Side-chain substitutions in a nanobody designed against a DUF1854 domain-containing protein

Target sequence: MKVPYIQGDNAKIERADLTHVNVTMYDGRKFENVQPRRLFPISGLRKYITLLDSEEKEVAIIRNLDTLMEDSKNAVDQCLNQYYLVPKIIRLYEIKEISGNINMHVLTDKGERKFEIWHRYNDIKIIHGTRMLFRDTADNRYEIEDIDKLDKVSRTKLATFI

Starting nanobody sequence: QVQLQESGGGLVQAGGSLRLSCAASGSISSFQAIGWYRQAPGKLRELVAAIFRAGLTDYADSVKGRFTISRDNAKNTVYLQMNSLKAEDTAVYYCNANRFTKRRDLTYWGQGTQVTVSS

Co-folded model of the target and the binder:
Amino acid sequence: MKVPYIQGDNAKIERADLTHVNVTMYDGRKFENVQPRRLFPISGLRKYITLLDSEEKEVAIIRNLDTLMEDSKNAVDQCLNQYYLVPKIIRLYEIKEISGNINMHVLTDKGERKFEIWHRYNDIKIIHGTRMLFRDTADNRYEIEDIDKLDKVSRTKLATFI
Amino acid sequence: QVQLQESGGGLVQAGGSLRLSCAASGSISSFQAIGWYRQAPGKLRELVAAIFRAGLTDYADSVKGRFTISRDNAKNTVYLQMNSLKAEDTAVYYCNANRFTKRRDLTYWGQGTQVTVSS
């Protein structure tokens, strides 16, 4: 089945609930209660947002979120933020390698977390030089918004493992 | 667990062509999105080509018209045909595959293959 791109002004998107939107294409097609999900994990996280129906089938792909009209962009952003709620690391208490796994103890905006990272190269990503994303062995995600805003001790500990 | 293995990298003169292959240990038809990333020394990893389960493709502006992504579901392999290569295309190229479960996004990476474009 051919899935259309949504870009620019070819659709109106309105929030339906916490993680879902309703889409009206300019050609009159409607997709109700579809869920936005990111198709790629890094680089261009605002590109290639798929919309899933209730059977988890892809009905459309938003090519670049930033090309949408403001209200449509905000509706999708709100749903993505809710689905991908990601604790933001503000301090690194400990990071150590044990038998090839990385163990982290951090303070986040959602409280303290201790977690393991299995694949250093697959589960730790640096984006645009200053942002980091982490995925633990249970598929929970954590973010450092800006490495340069971490305290000196945290930055030093982190640099040992990059 | 799906494993991805890139091949086809190497040294090539500017203006030349290379075809990269990404062989998967399982069916690629189940992935919603497969792409090629590249990372040059001192730079961030960037997505350069994408192919979606629904058949759409897209490219970074820097490679559009020169690179073509394709797939062969029977061989569980994704290809990147790179034509009119330039020095700035020099990078490690990574295959990336993504699918969803009900509860989470699953992403897989290959180990990378080096492409070096000499002038």
């Amino acid at each position: 089945m051919k899935v259309p791109y949504i870009q620019g002004d070819n659709a109106k998107i309105e929030r339906a609930d916490l993680t879902h939107v309703n889409v009206t294409m300019y050609d009159g097609r409607k997709f109700e209660n579809v869920q936005p999900r990111r198709l790629f994990p890094i680089s261009g996280l605002r590109k290639y947002i798929t919309l899933l129906d209730s059977e988890e089938k892809e009905v459309a792909i938003i090519r670049n979120l930033d090309t949408l009209m403001e209200d449509s962009k905000n509706a999708v952003d709100q749903c993505l933020n809710q689905y991908y709620l990601v604790p933001k690391i503000i301090r690194l208490y400990e990071i150590k390698e044990i038998s090839g796994n990385i163990n982290m103890h951090v303070l986040t905006d959602k409280g303290e977390r201790k977690f393991e990272i299995w694949h250093r190269y697959n589960d730790i990503k640096i984006i645009h030089g200053t942002r980091m994303l982490f995925r633990d062995t249970a598929d929970n995600r954590y973010e450092i918004e800006d490495i340069d805003k971490l305290d000196k001790v945290s930055r030093t500990k982190l640099a040992t493992f990059i | 667990q799906v494993q991805l293995q890139e091949s086809g990298g190497g040294l090539v003169q500017a203006g030349g062509s290379l075809r990269l292959s990404c062989a998967a240990s399982g069916s690629i038809s189940s992935f919603q999105a497969i792409g090629w990333y590249r990372q040059a020394p001192g730079k961030l990893r960037e997505l350069v080509a994408a192919i979606f389960r629904a058949g759409l493709t897209d490219y970074a502006d820097s490679v559009k018209g020169r690179f073509t992504i394709s797939r062969d579901n029977a061989k569980n392999t994704v290809y990147l045909q790179m034509n009119s290569l330039k020095a700035e295309d020099t990078a490690v190229y990574y295959c990336n595959a993504n699918r969803f479960t009900k509860r989470r996004d699953l992403t897989y990476w290959g180990q990378g293959t080096q492409v070096t474009v000499s002038s």

The site on the DUF1854 domain-containing protein centred on target residues L39, F40, I42 and Y48, a largely hydrophobic patch bordered by the charged R37, E58 and R63. The nanobody met it with all three CDR loops and part of its framework. Numbering is sequential along each chain and follows no antibody scheme. Nothing was measured in the laboratory: all structures were predicted, and each effect was judged from the computed interface.

The first variant, I34L, altered a CDR1 residue that only grazed target F40. Predicted affinity stayed about level with that of the starting design, which remained the baseline. Leucine was just as peripheral to F40, which probably explains why swapping these similar side chains mattered little.

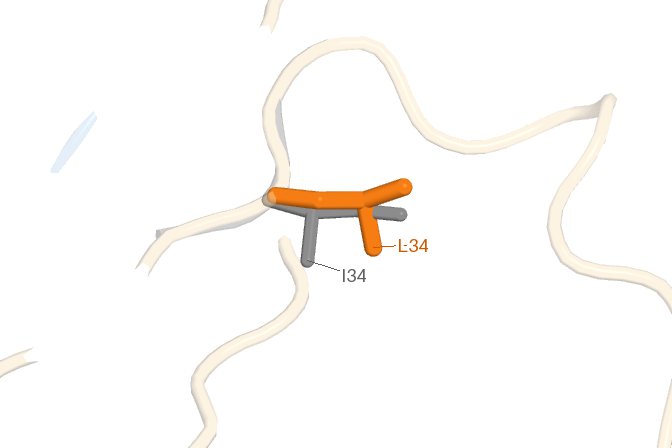
Close-up of I34L, with the old side chain in gray and the new one in orange; target residues, otherwise blue, are too distant to be drawn. Each close-up shows one of several predicted models, with close polar atoms joined by dashes; the text goes by what most predictions agree on, which may be fewer bonds.

G35N added a side chain to a CDR1 glycine at the edge of target F40. The binder was predicted to bind less potently, and glycine was kept. The asparagine packed against F40, but binder A33 and Y37 lost their contacts with that ring, suggesting that the added bulk disturbed its seating.

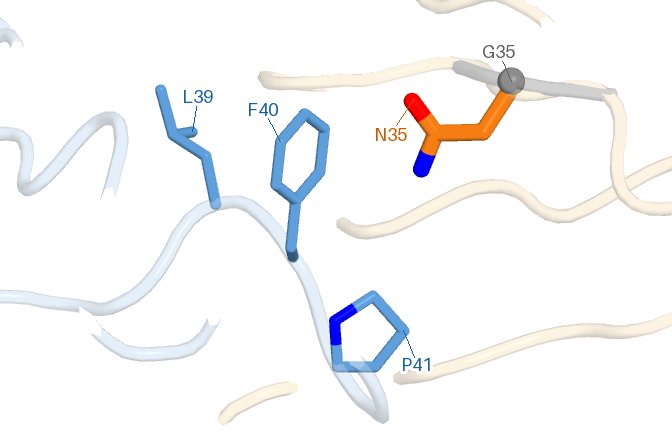
G35N beside target L39, F40 and P41.

N98V replaced a CDR3 asparagine that hydrogen-bonded to the backbone of target L39. Here modelled binding held roughly steady, and the baseline was unchanged. Valine only brushed L39, while binder R53 gained contact with target E58. The hydrogen bond appeared dispensable.

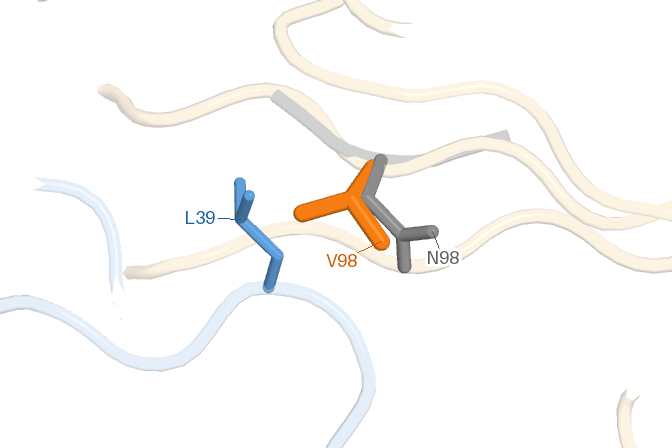
N98V beside target L39.

N98R exchanged the same asparagine, with its bond to target L39, for arginine. Predicted affinity improved, and this variant became the baseline. Arginine hydrogen-bonded to the backbones of target R38 and L39 and lay against L39 and P41. Its length probably let it cover surface beyond the reach of asparagine or valine.

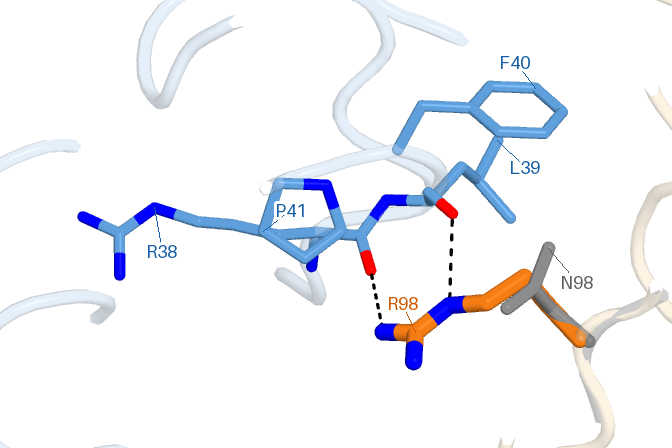
N98R with target R38, L39, F40 and P41.

F52I changed a CDR2 phenylalanine nestled among target Y5, L39, F40, Y48 and I61. The binder was computed to be far less potent at binding, so phenylalanine stayed. Isoleucine still met L39, F40 and Y48 but missed Y5 and I61. A broad, flat ring seemed to span this hydrophobic cluster better than a short, branched chain.

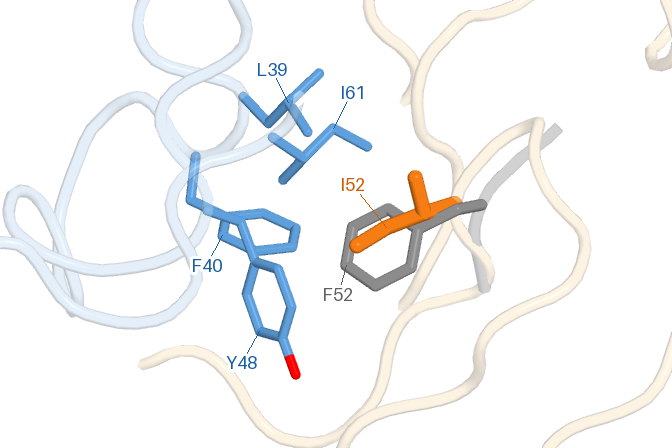
F52I among target L39, F40, Y48 and I61.

D58K reversed the charge of a CDR2 aspartate that formed a salt bridge with target R63 and both hydrogen-bonded to and rested against target Y48. Here predicted binding fell, and the substitution was dropped. Lysine contacted target F40 and Y48 but made neither polar interaction, the likely cause of the decline.

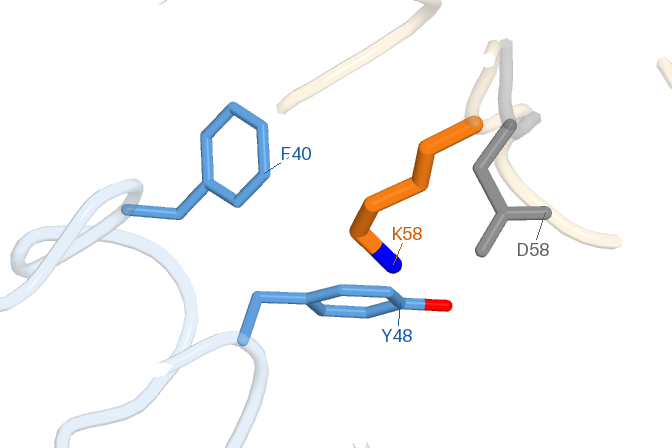
D58K beside target F40 and Y48.

D58Y put an aromatic ring in place of that aspartate, the partner of target Y48 and R63. Predicted affinity weakened sharply, and aspartate was retained. Like lysine, tyrosine lay against target F40 and Y48 without the hydrogen bond or salt bridge. Because tyrosine is neutral, those losses explained both results more plausibly than charge repulsion did. Its bulk may also have separated binder A33 and Y37 from F40.

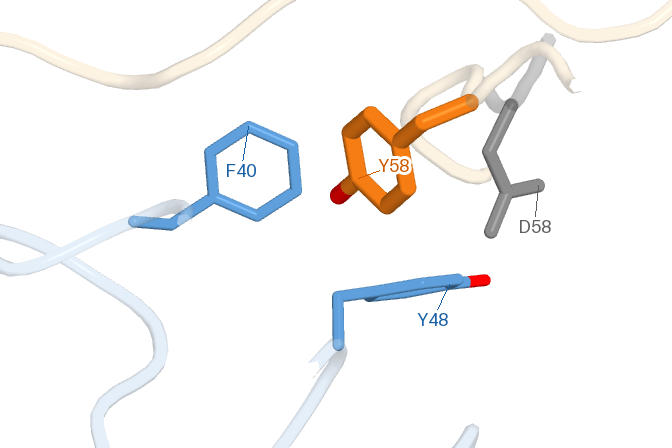
D58Y beside target F40 and Y48.

R98L replaced the CDR3 arginine that bonded to the backbones of target R38 and L39 and covered P41. The binder was expected to bind less potently, and arginine stayed. Leucine touched only L39. Although binder N96 picked up contact with P41, this apparently did not make up for the shorter reach at position 98.

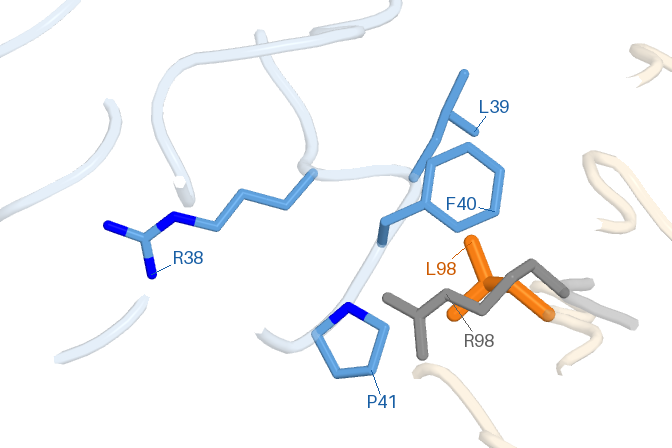
R98L with target R38, L39, F40 and P41.

G35D introduced a charge at the CDR1 glycine bordering target F40. Here modelled binding dropped steeply, and the baseline stood. The binder shifted on the target, the aspartate only skimmed target F40 and P41, and binder A33 and Y37 again lost F40. A carboxylate was probably costly to accommodate in this tight, nonpolar space.

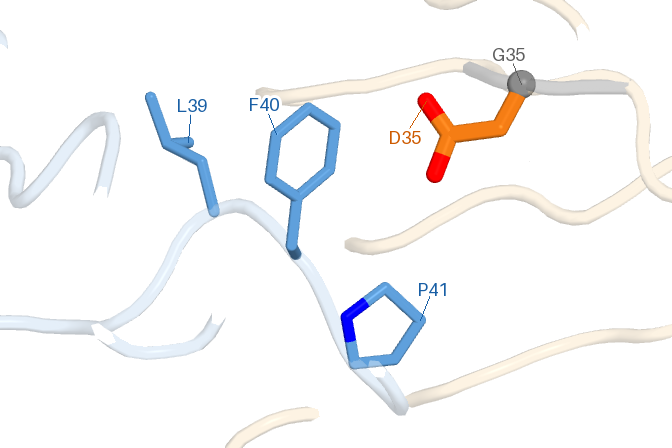
G35D near target L39, F40 and P41.

G35F/F100V changed both the glycine next to target F40 and a CDR3 phenylalanine lying against target R37, L39, T50 and L52. Predicted affinity weakened, and neither substitution was kept. Binder F35 contacted target F40 and P41, but binder A33 and Y37 lost F40, and V100 retained only target R37 and L52. Crowding at position 35, reduced packing at position 100, or both could have been responsible.

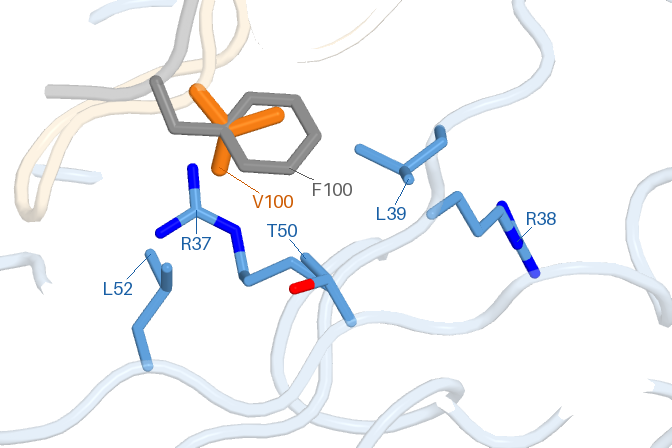
F100V, from G35F/F100V, with target R37, R38, L39, T50 and L52.

F52M/R103Y altered the CDR2 ring in the hydrophobic cluster around target F40, along with a CDR3 arginine that scarcely reached target Y83. The pair was predicted to render binding less potent and was set aside. Binder M52 kept only target L39, while Y103 contacted target R131 and bonded through its backbone to Y83. Lost packing at position 52 would agree with F52I, although the two effects were not separated.

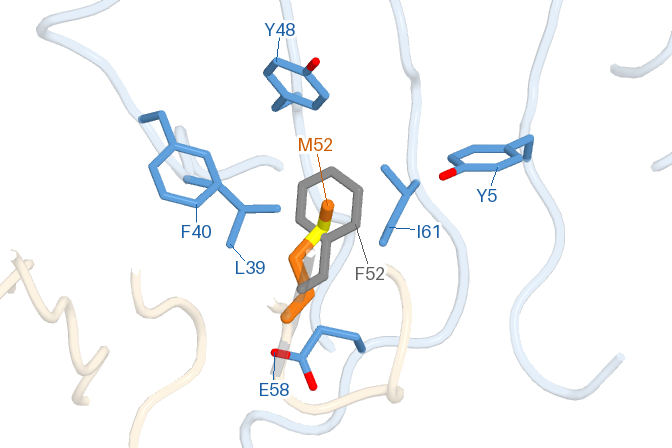
F52M, from F52M/R103Y, with target Y5, L39, F40, Y48, E58 and I61.

R98W substituted tryptophan for the arginine spanning target R38, L39 and P41. Here computed binding was about the same, so arginine remained. The binder shifted position, and tryptophan packed against target F40 and P41 without the backbone hydrogen bonds. Both of the better residues at position 98 were large and reached P41, suggesting that reach mattered more than charge.

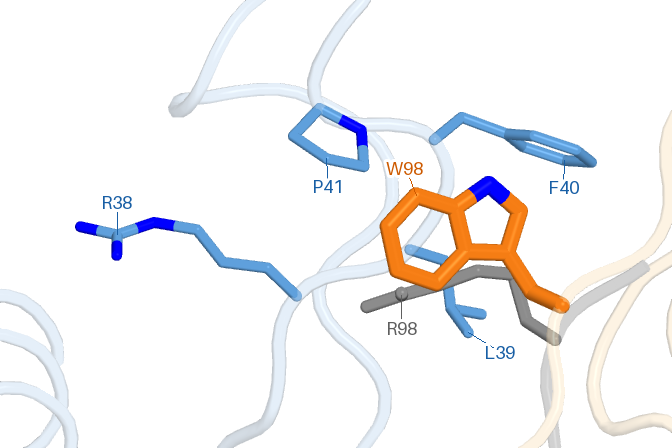
R98W with target R38, L39, F40 and P41.

R103W/T107D changed two CDR3 residues, an arginine at the fringe of target Y83 and a threonine with no consistent target contact. Predicted affinity improved, and both substitutions entered the baseline. Binder W103 settled against target D123, K125, L133, F134 and R135, whereas D107 still had no stable partner. Elsewhere, binder R53 gained a salt bridge with target E58. An indole suits such a mix of hydrophobic residues and long side-chain stems, but neither substitution was tested alone, so the gain belonged to the pair.

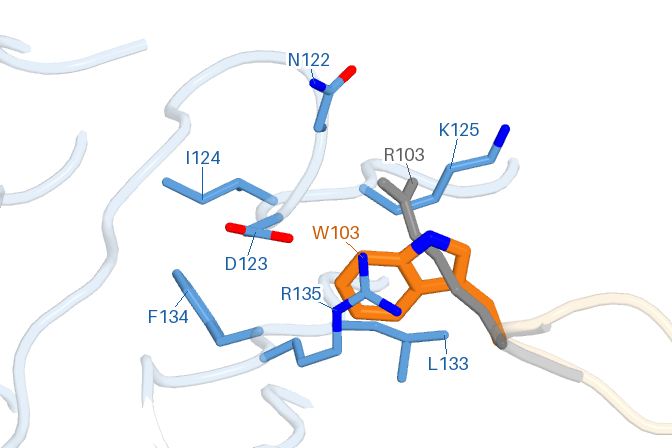
R103W, from R103W/T107D, with target residues including D123, K125, L133, F134 and R135.

L56P replaced a CDR2 leucine resting on target Y5. The binder was predicted to bind about as potently as the baseline, and leucine was kept. Proline preserved the Y5 contact, although the backbone hydrogen bond from binder T57 to Y5 disappeared. Modest nonpolar contact seemed sufficient at this position.

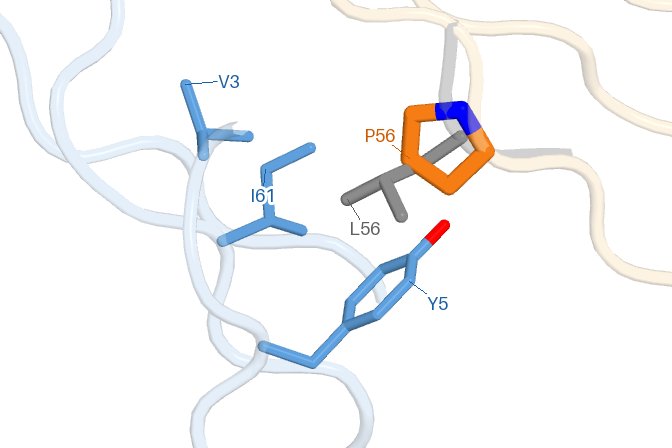
L56P near target V3, Y5 and I61.

R53K shortened the CDR2 arginine that lay against target E58 and formed a salt bridge with it. Here modelled binding fell, and arginine was retained. Lysine hardly reached E58, and binder T101 lost its backbone bond to target R37. Positive charge alone appeared insufficient, perhaps because pairing with the glutamate required arginine's length and forked tip.

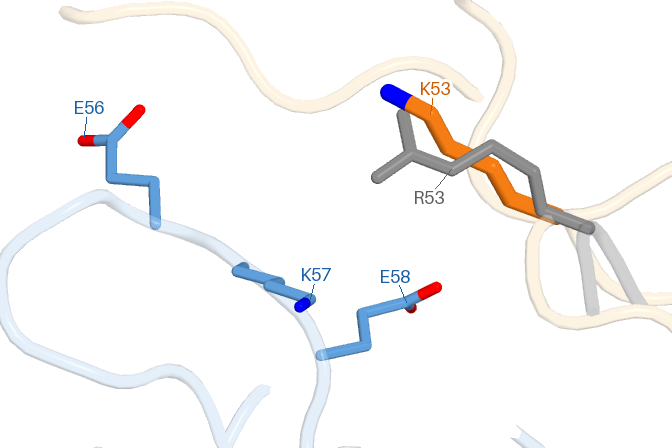
R53K beside target E56, K57 and E58.

R104Y replaced a CDR3 arginine that, in this baseline, contacted target I127 and L133, bonded through its backbone to target R37, and sat near the like-charged target R131. Predicted affinity improved greatly, and the variant became the baseline. Tyrosine kept I127 and L133, added target K125, and made a backbone hydrogen bond to target Y83, while binder W103 gained target R141. The likely benefit was relief of repulsion combined with broader packing.

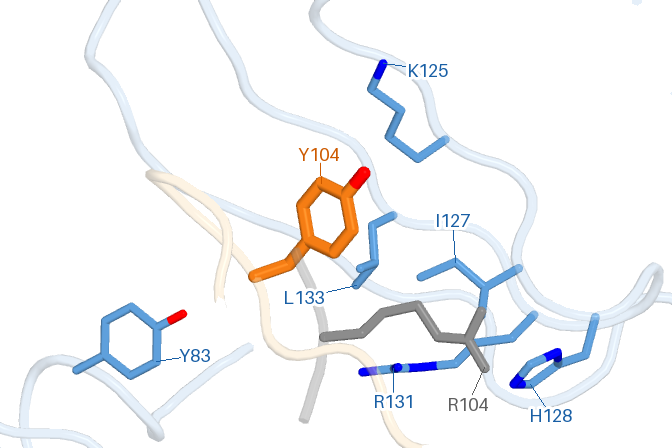
R104Y with target Y83, K125, I127, H128, R131 and L133.

D105E lengthened a CDR3 aspartate that formed a salt bridge with target R37 and hydrogen bonds with target Y83 and Y84. Predicted affinity weakened, and aspartate stayed. Glutamate held R37 and Y84 but lost Y83, and binder K102 lost its hydrogen bonds to target R37 and S54. The extra methylene probably disturbed a closely spaced polar network.

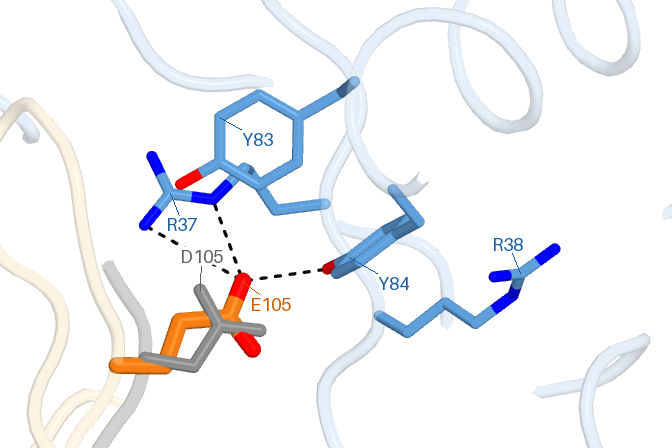
D105E with target R37, R38, Y83 and Y84.

The best design overall carried N98R/R103W/R104Y/T107D. It was predicted to bind far better than the starting nanobody, and its interface was modelled with confidence.

Final nanobody sequence: QVQLQESGGGLVQAGGSLRLSCAASGSISSFQAIGWYRQAPGKLRELVAAIFRAGLTDYADSVKGRFTISRDNAKNTVYLQMNSLKAEDTAVYYCNARRFTKWYDLDYWGQGTQVTVSS

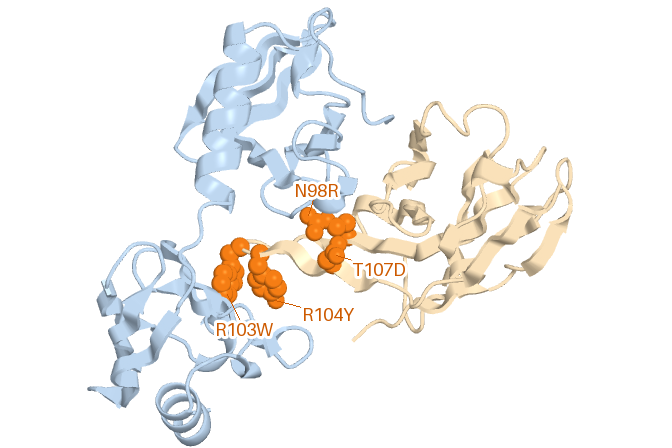
The final complex, with the target in pale blue, the binder in pale orange and the side chains that differ from the start as orange spheres.

Taken together, the predictions favored a binder that enclosed target L39, F40 and Y48 with A33, Y37, L47, A50, F100 and a broad aromatic ring at position 52. They favored glycine at binder position 35, apparently to leave room for target F40, and a large residue at position 98, arginine or tryptophan, that reached target P41. Around this core they preferred closely fitted charge pairs: binder R53 with target E58, binder D58 with target R63, and binder D105 with target R37.

The predictions also favored aromatic CDR3 residues on the surface around target K125, I127 and L133, namely tyrosine at binder position 104 and, tested only alongside D107, tryptophan at 103. They argued against adding a side chain at binder position 35, shrinking the ring at 52, removing the acid at 58 or placing a positive charge next to target R131. Even charge-preserving swaps at binder positions 53 and 105 lowered predicted binding, so side-chain length and shape appeared to matter along with charge.